Target, barwin from barley (Hordeum vulgare): QQANDVRATYHYYRPAQNNWDLGAPAVSAYCATWDASKPLSWRSKYGWTAFCGPAGPRGQAACGKCLRVTNPATGAQITARIVDQCANGGLDLDWDTVFTKIDTNGIGYQQGHLNVNYQFVDCRD

Starting binder, an antibody Fv: VH: QVQLVQSGAEVKKPGASVKVSCKASGYDFTDSLIHWVRQAPGQGLEWMGYIYIRTDFIKYNEKFKGKATMTSDTSASTAYMELSSLRSDDTAVYYCARMLFNDEATAHYWGQGTTVTVSS VL: DIVMTQSPSTLSASVGDRVTITCKASQSVKKKLAWYQQKPGKAPKLLISDATTLQSGVPSRFSGSGSGTEFTLTISSLQPDDFATYFCQQTDKAPYTFGQGTKLEIK

This is the structural model for those sequences.
């Protein structure tokens, strides 16, 4: 599944600072219930994102899935793993591991969001 | 508390260059866009451009391309703007500012301004 | 470039007056419009972002309205501290242009 022109905000999960622990108090990711016990190699393989649509599985069924996220304004792409829910109708990208990697001109930071395209892809776990 | 402190006033002759500094404190300097705005005596505000510190990406107002050069020094938490080939109409106050234009109310932080006077 | 035109250029008013300053954009900027107050020798102070959002610490007598190409800053009951120059700025796309300013003077 995929979607275009999707609102992507940012969130400060600080994955490295929190040892990639989905259940850490400062993280409290929705998907921690099912994925907190995954090995570090899984939890840190990709940057993190929250997911709330518009296209794709909902709730637990989205947890651990991977998205190829594209900033069409610059062509920058990155793969991110779904670890959380959100309420903005799109994506809430981790600042350090996803958002900054595709917002190379700072426009997303300036405006508080990007408009991105995404596609579900194989995580290759 | 976020603070931007600019270098002091400069008096220059036509043809010279000047480099204005803007030292940031109270936040992670890497996570900032530093805008530069000028105000000629008795005139309005004019947006000159920004530098995104994380990537060193610069967006110039085309009017100032070739006149202004924006740089930064992350180790000193300082942004710079250099003006070259100064003319008398470059006389102005130059502000640096941390500005965000997102959907939520966001505090803007301005430097105190640096007066550059170009005269013979 | 998006041209921002303020009117009036100078406005004379008395304490207690309701004053209105307008800003017109040469093309739609949606709601991406900021209002600033500037006093002599000082950096501008942000009053309103996104056309209508009042900034923390700004008195409630200030309000903003509009969208698209036409915007208004209103001061409901003018106070002595409000005599200053006011600027609008479109914040939709670079270059982030300002209006030419409105000087609000005591009558």
């Amino acid at each position: 599944q995929q979607a275009n022109d999707v609102r992507a905000t940012y969130h400060y999960y600080r994955p490295a600072q929190n040892n990639w622990d989905l259940g850490a108090p400062a993280v409290s990711a929705y998907c921690a219930t099912w994925d907190a016990s995954k090995p570090l190699s899984w939890r840190s393989k990709y940057g993190w994102t929250a997911f709330c649509g518009p296209a794709g599985p909902r709730g637990q069924a989205a947890c651990g899935k991977c998205l190829r996220v594209t900033n069409p304004a610059t062509g920058a792409q990155i793969t991110a793993r779904i670890v959380d829910q959100c309420a903005n109708g799109g994506l809430d990208l981790d600042w350090d591991t996803v958002f900054t990697k595709i917002d190379t001109n700072g426009i997303g930071y300036q405006q508080g969001h990007l408009n991105v395209n995404y596609q579900f892809v194989d995580c290759r776990d | 508390q976020v603070q931007l402190v600019q270098s002091g006033a400069e008096v220059k002759k036509p043809g010279a260059s000047v480099k204005v500094s803007c030292k940031a404190s109270g936040y992670d300097f890497t996570d900032s866009l530093i805008h530069w705005v000028r105000q000629a005596p008795g005139q309005g505000l004019e947006w000159m451009g920004y530098i995104y510190i994380r990537t060193d990406f610069i967006k110039y107002n085309e009017k100032f391309k070739g006149k202004a050069t924006m740089t930064s020094d992350t180790s000193a938490s300082t942004a710079y703007m250099e003006l070259s080939s100064l003319r008398s109409d470059d006389t102005a106050v130059y502000y640096c500012a941390r500005m965000l234009f997102n959907d939520e109310a966001t505090a803007h932080y301005w430097g105190q301004g640096t007066t550059v006077t170009v005269s013979s | 470039d998006i041209v921002m035109t303020q009117s009036p250029s100078t406005l004379s008013a008395s304490v207690g007056d309701r004053v209105t300053i307008t800003c017109k954009a040469s093309q739609s900027v949606k709601k991406k419009l900021a209002w600033y107050q500037q006093k002599p020798g000082k950096a501008p102070k942000l009053l309103i972002s996104d056309a209508t959002t009042l900034q923390s610490g700004v008195p409630s007598r200030f309000s903003g309205s509009g969208s698209g190409t036409e915007f208004t800053l209103t001061i409901s009951s003018l106070q002595p501290d409000d005599f200053a120059t006011y600027f609008c700025q479109q914040t939709d796309k670079a270059p982030y242009t300002f209006g030419q300013g409105t000087k609000l003077e005591i009558k």

The site centers on a loop and helix of barwin running from Thr104 to Gln111, with Trp95 and Thr100 nearby. Binder residues carry the prefix H: (heavy) or L: (light), target residues carry none, and numbering is sequential along each chain. Initially, CDR-H2 covers Thr100 and Thr104 to Gly106, CDR-H1 and CDR-H3 meet Tyr109 and Gln110, and the light chain reaches Gln111. All structures, and every gain, loss or tie in binding, are computed estimates rather than measurements.

## Step 1: H:D28Q

The H:D28Q variant will presumably bind more weakly than its parent, the starting design, though the call is uncertain. Neither side chain holds a steady target contact from this CDR-H1 position. H:Leu33 loses its packing against Gln110, so any cost may be indirect. The parent stays.

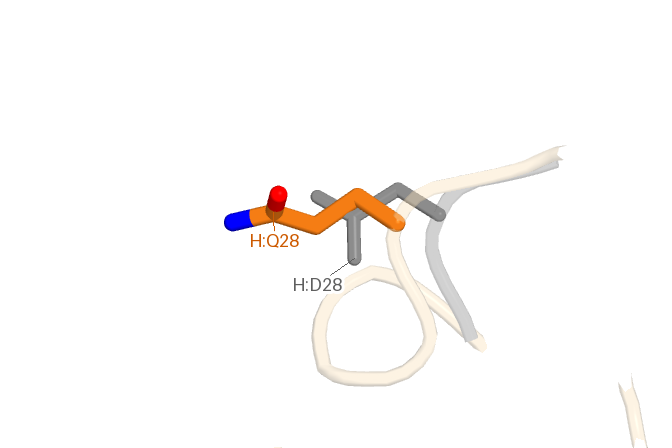
H:D28Q, with no target residue near enough to draw; close-ups show the old side chain in gray, the new in orange and any target residues in blue. These views use one predicted model apiece and draw its polar contacts as dashes; a bond that most other predictions lack is treated as absent in the text.

## Step 2: H:N102H

Carrying H:N102H, the binder is slightly improved in predicted binding. The CDR-H3 asparagine only grazes Gln110, Gln111 and Gly112, whereas histidine rests against Gln111 and Gly112. Its flat ring plausibly offers more packing surface while remaining polar. This variant becomes the parent.

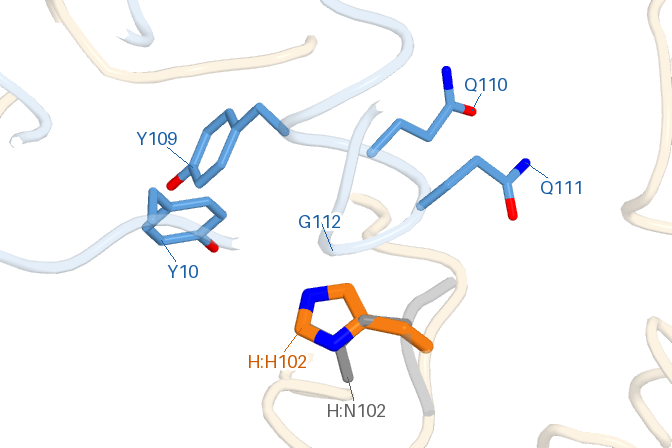
H:N102H beside Tyr10 and Tyr109 to Gly112.

## Step 3: H:M99T

After H:M99T, modelled binding deteriorates sharply. H:Met99 has no stable contact with barwin, yet the variant cannot be placed reliably. Contacts do not explain this; perhaps the short, branched threonine supports CDR-H3 less well. Methionine is kept.

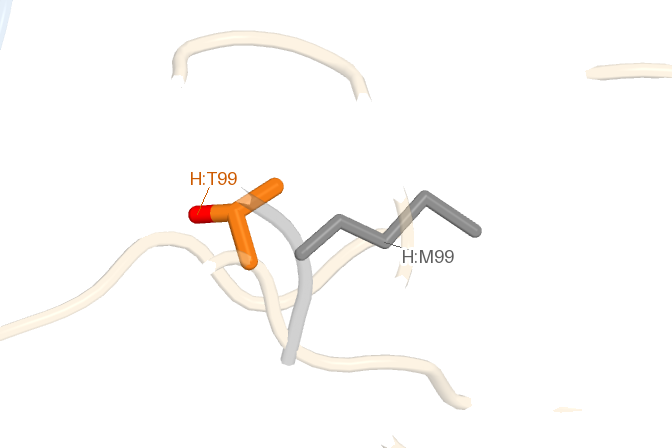
H:M99T, with the parent overlaid on the new pose and no target residue in range.

## Step 4: H:D31V, H:L33N, H:R54Q

For H:D31V, H:L33N and H:R54Q together, the computed verdict is strongly unfavorable. In the parent, H:Asp31 lies against Trp95 and makes a backbone hydrogen bond to Tyr109, H:Leu33 covers Gly106, Tyr109 and Gln110, and H:Arg54 meets Thr100. The variant has no dependable pose and is dropped. Losing the nonpolar leucine is a plausible cause, but no substitution is isolated.

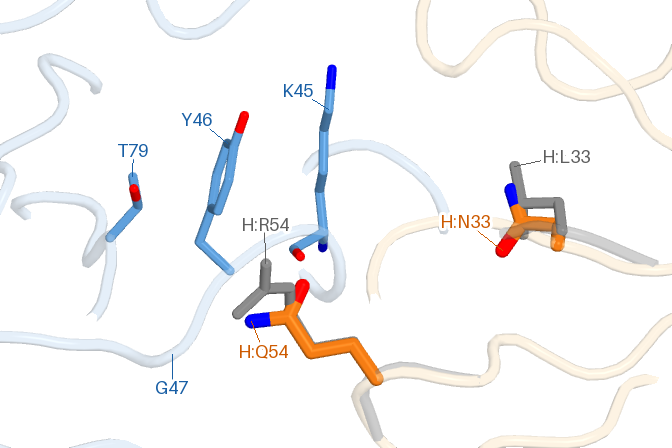
H:R54Q and H:L33N near Lys45, Tyr46, Gly47 and Thr79, with the parent overlaid on the new pose.

## Step 5: H:F57Y, H:L100D, H:H102G

With H:F57Y, H:L100D and H:H102G, predicted association deteriorates greatly. H:Tyr57 preserves the packing on Asn105, but H:Asp100 only brushes Tyr109 and Gln110, where leucine sat against the Tyr109 ring. H:Gly102 trades packing on Gln111 and Gly112 for a main-chain hydrogen bond with Gln110. New contacts, including a hydrogen bond from L:Tyr96 to Gln110, apparently cannot offset the lost packing. The parent stays.

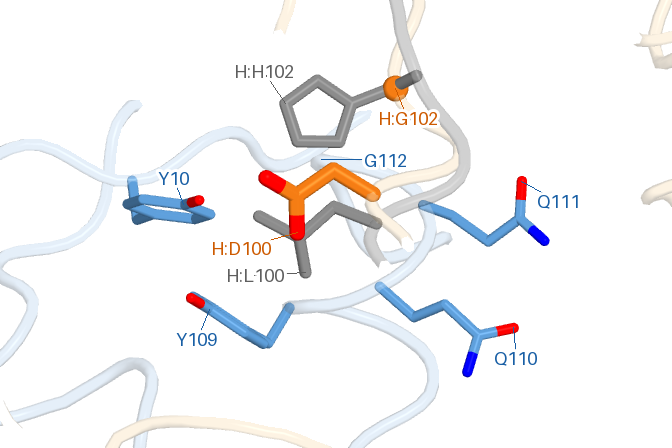
H:H102G and H:L100D beside Tyr10 and Tyr109 to Gly112.

## Step 6: H:R54A, H:F101R, H:H102L

The variant with H:R54A, H:F101R and H:H102L is expected to bind far more weakly than the parent. The replaced residues pack against Thr100, Gln110, and Gln111 with Gly112, respectively. Changing them together leaves no trustworthy pose, and their effects cannot be separated. None is carried forward.

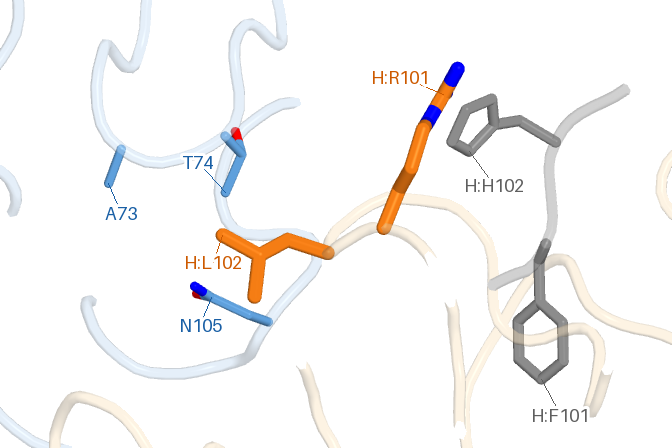
H:H102L and H:F101R near Ala73, Thr74 and Asn105, with the parent overlaid on the new pose.

## Step 7: H:F101R

Carrying H:F101R alone, the binder is severely impaired in predicted binding. H:Phe101 lies against Gln110, and their backbones share a hydrogen bond. With arginine, no convincing complex emerges, suggesting that a flexible cation cannot replace the ring in this parent. The variant is set aside.

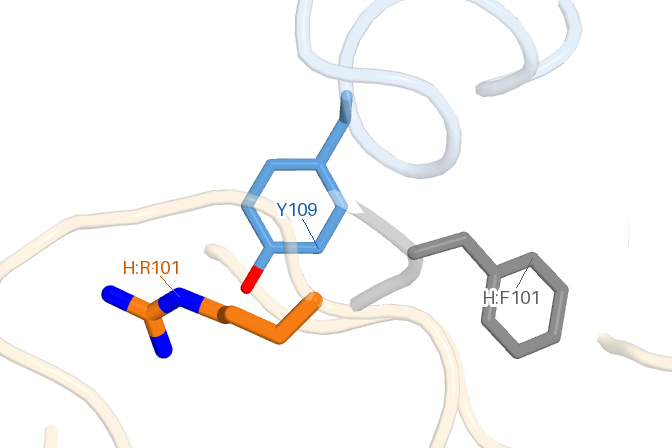
H:F101R near Tyr109, with the parent overlaid on the new pose.

## Step 8: L:K32Y

After L:K32Y, computed binding deteriorates greatly. The CDR-L1 lysine donates a hydrogen bond to Gln111, while the tyrosine variant's placement is uncertain. A rigid ring may be unable to reproduce the reach of the flexible amine. Lysine stays.

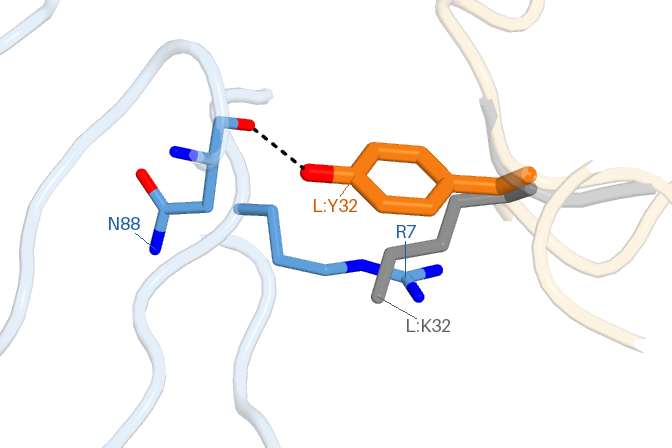
L:K32Y near Arg7 and Asn88, with the parent overlaid on the new pose.

## Step 9: H:F57L

For H:F57L, the predicted verdict is strongly unfavorable. H:Phe57 rests on Asn105, and the leucine variant finds no reliable pose. Tyrosine preserves that contact in step 5, so a flat ring may suit Asn105 better than a branched aliphatic group. Phenylalanine is retained.

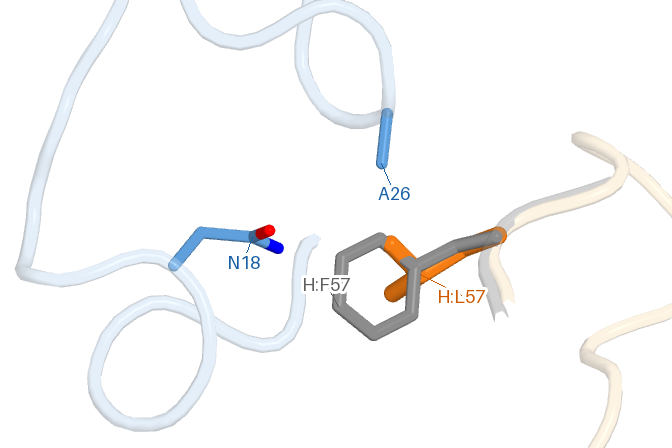
H:F57L near Asn18 and Ala26, with the parent overlaid on the new pose.

## Step 10: H:Y52T

With H:Y52T, modelled association falls off steeply. H:Tyr52 covers Gly106, whose lack of a side chain lets a ring approach the backbone. Threonine is probably too short to fill this space, and the variant's position on barwin is unresolved. Tyrosine stays.

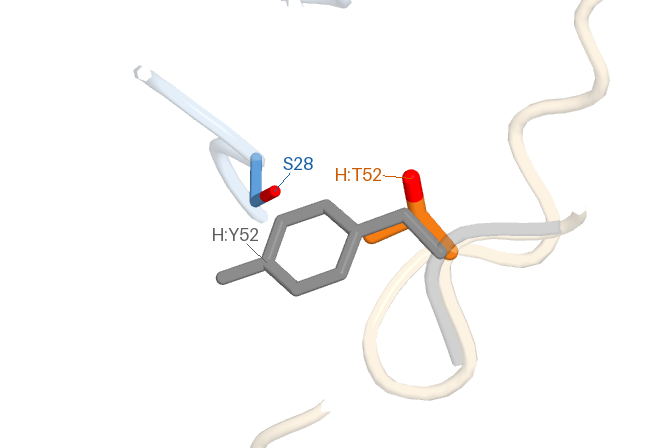
H:Y52T near Ser28, with the parent overlaid on the new pose.

## Step 11: H:L100G

The H:L100G variant is predicted to bind more weakly than the parent. Leucine's packing on Tyr109 gives way to a glancing contact with Gln110. H:Asp31 and H:Arg98 lose their hydrogen bonds to Tyr109, and although H:Asp31 gains a salt bridge with Arg14, H:Arg54 also approaches that positive charge. Consistent with step 5, nonpolar bulk seems useful here, and leucine is kept.

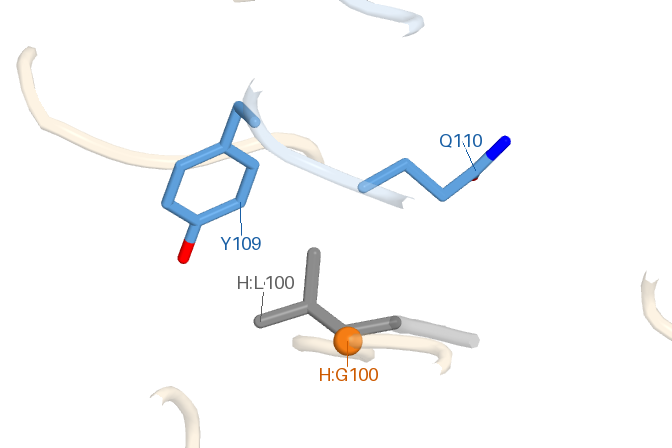
H:L100G beside Tyr109 and Gln110.

## Step 12: H:D28Q, H:R54P, H:F101R

Carrying H:D28Q, H:R54P and H:F101R, the binder is improved in predicted binding and becomes the parent. H:Gln28 grazes Arg14, and H:Pro54 maintains the contact with Thr100. H:Arg101 gives up phenylalanine's contacts with Gln110 to lie against Tyr10 and Tyr109 and hydrogen-bond to Tyr12, an aromatic setting that can suit a guanidinium group.

Elsewhere, H:Asp31 forms a salt bridge with Arg14, and H:Tyr52 gains packing on Trp95 and a hydrogen bond to the target's Asp103. Hydrogen bonds from H:Asp31 and H:Arg98 to Tyr109, and from H:His35 to Gln110, disappear.

Individually, H:D28Q is probably unfavorable and H:F101R strongly so, which makes context important. Proline may reshape CDR-H2 or relieve repulsion near Arg14, but it is untested alone, and the credit belongs to the combination.

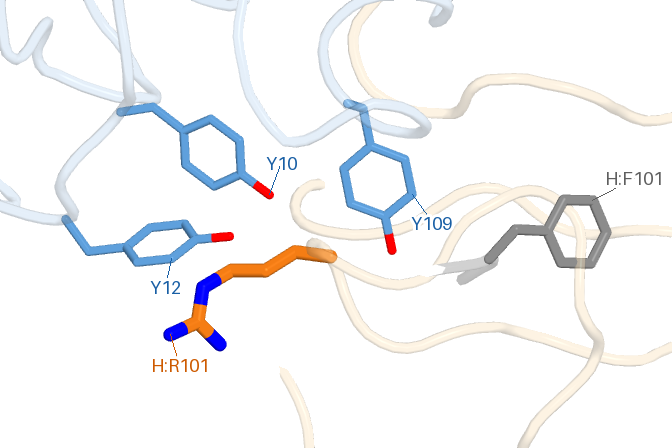
H:F101R beside Tyr10, Tyr12 and Tyr109, with the preceding parent overlaid on the new pose.

## Step 13: H:D31W

After H:D31W, computed binding remains comparable. Tryptophan packs against Tyr12, Arg14 and Trp95 and removes a negative charge near Asp96, but forfeits the Arg14 salt bridge and the Trp95 hydrogen bond. H:Gln28 gains a hydrogen bond to Arg14 as H:Arg101 loses its bond to Tyr12. Gains and losses appear to cancel, and aspartate stays.

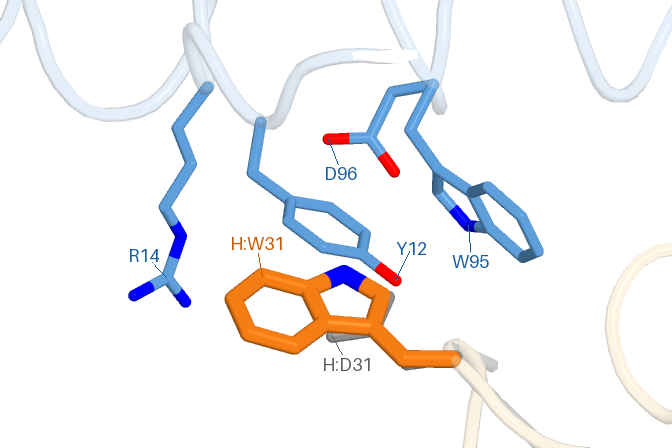
H:D31W among Tyr12, Arg14, Trp95 and Asp96.

## Step 14: H:D103T

For H:D103T, the modelled verdict is unfavorable. H:Asp103, paired with Arg7 in the starting design, has no persistent target contact in this parent. Threonine brings a main-chain hydrogen bond with Gln110, while H:Met99 gains packing on Tyr109 and Gln110 and H:His102 bonds to Tyr10. These added contacts do not explain the decline. The parent stays.

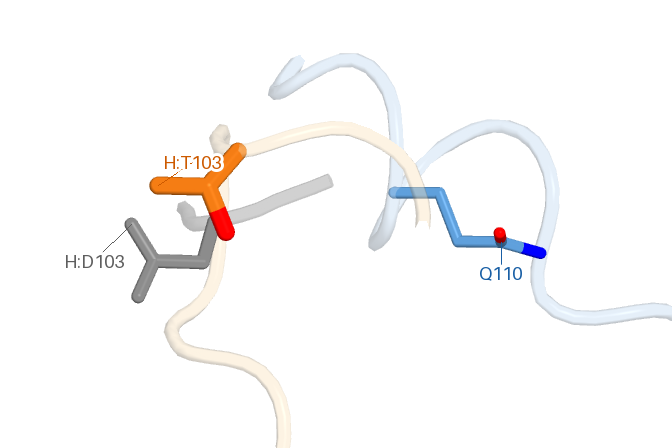
H:D103T beside Gln110.

## Step 15: H:A107S

With H:A107S, predicted association improves. Neither residue makes steady contact with barwin, so the interface offers no direct explanation. The added hydroxyl might help settle CDR-H3. The substitution is kept.

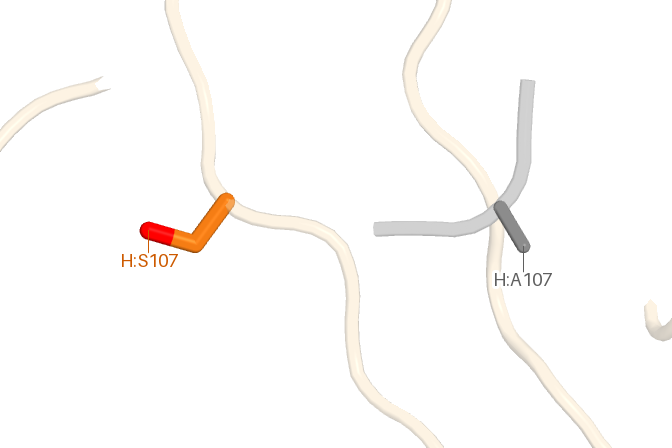
H:A107S, with the preceding parent overlaid on the new pose and no target residue in range.

## The resulting design

The best design combines H:D28Q, H:R54P, H:F101R, H:N102H and H:A107S. It is predicted to bind far better than the starting Fv, with a confidently modelled interface.

Final sequence: VH: QVQLVQSGAEVKKPGASVKVSCKASGYQFTDSLIHWVRQAPGQGLEWMGYIYIPTDFIKYNEKFKGKATMTSDTSASTAYMELSSLRSDDTAVYYCARMLRHDEATSHYWGQGTTVTVSS VL: DIVMTQSPSTLSASVGDRVTITCKASQSVKKKLAWYQQKPGKAPKLLISDATTLQSGVPSRFSGSGSGTEFTLTISSLQPDDFATYFCQQTDKAPYTFGQGTKLEIK

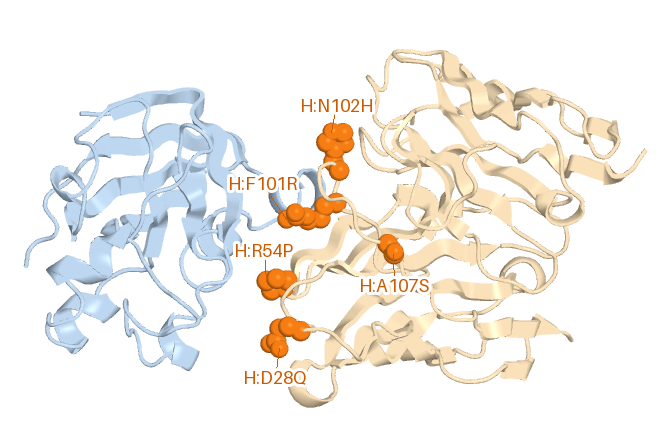
The final complex, with barwin in pale blue, the binder in pale orange and side chains that differ from the start as orange spheres.

## What barwin asks of a binder

The predictions favor close packing along Thr104 to Gln111. Aromatic rings suit the loop: H:Phe57 covers Asn105, and H:Tyr52 spans Trp95, Asp103 to Gly106, and Tyr109. The hydroxyl-bearing H:Tyr50 and H:Thr55 hydrogen-bond to the loop's backbone. At the helix, nonpolar H:Leu33 meets Tyr109 and Gln110, and a histidine at H:102 fits against Gln111. Beside Arg14 and Trp95, H:31 accepts either a salt-bridging aspartate or a broad tryptophan. H:Arg101 against Tyr109 is favored only in the company of H:Pro54 and H:Gln28.

The predictions argue against shrinking H:Tyr52, H:Phe57 or H:Leu100, and against tyrosine in place of L:Lys32. They also disfavor threonine at H:99 or H:103 while favoring serine at H:107, so CDR-H3 positions without steady target contacts should not be treated as free to vary.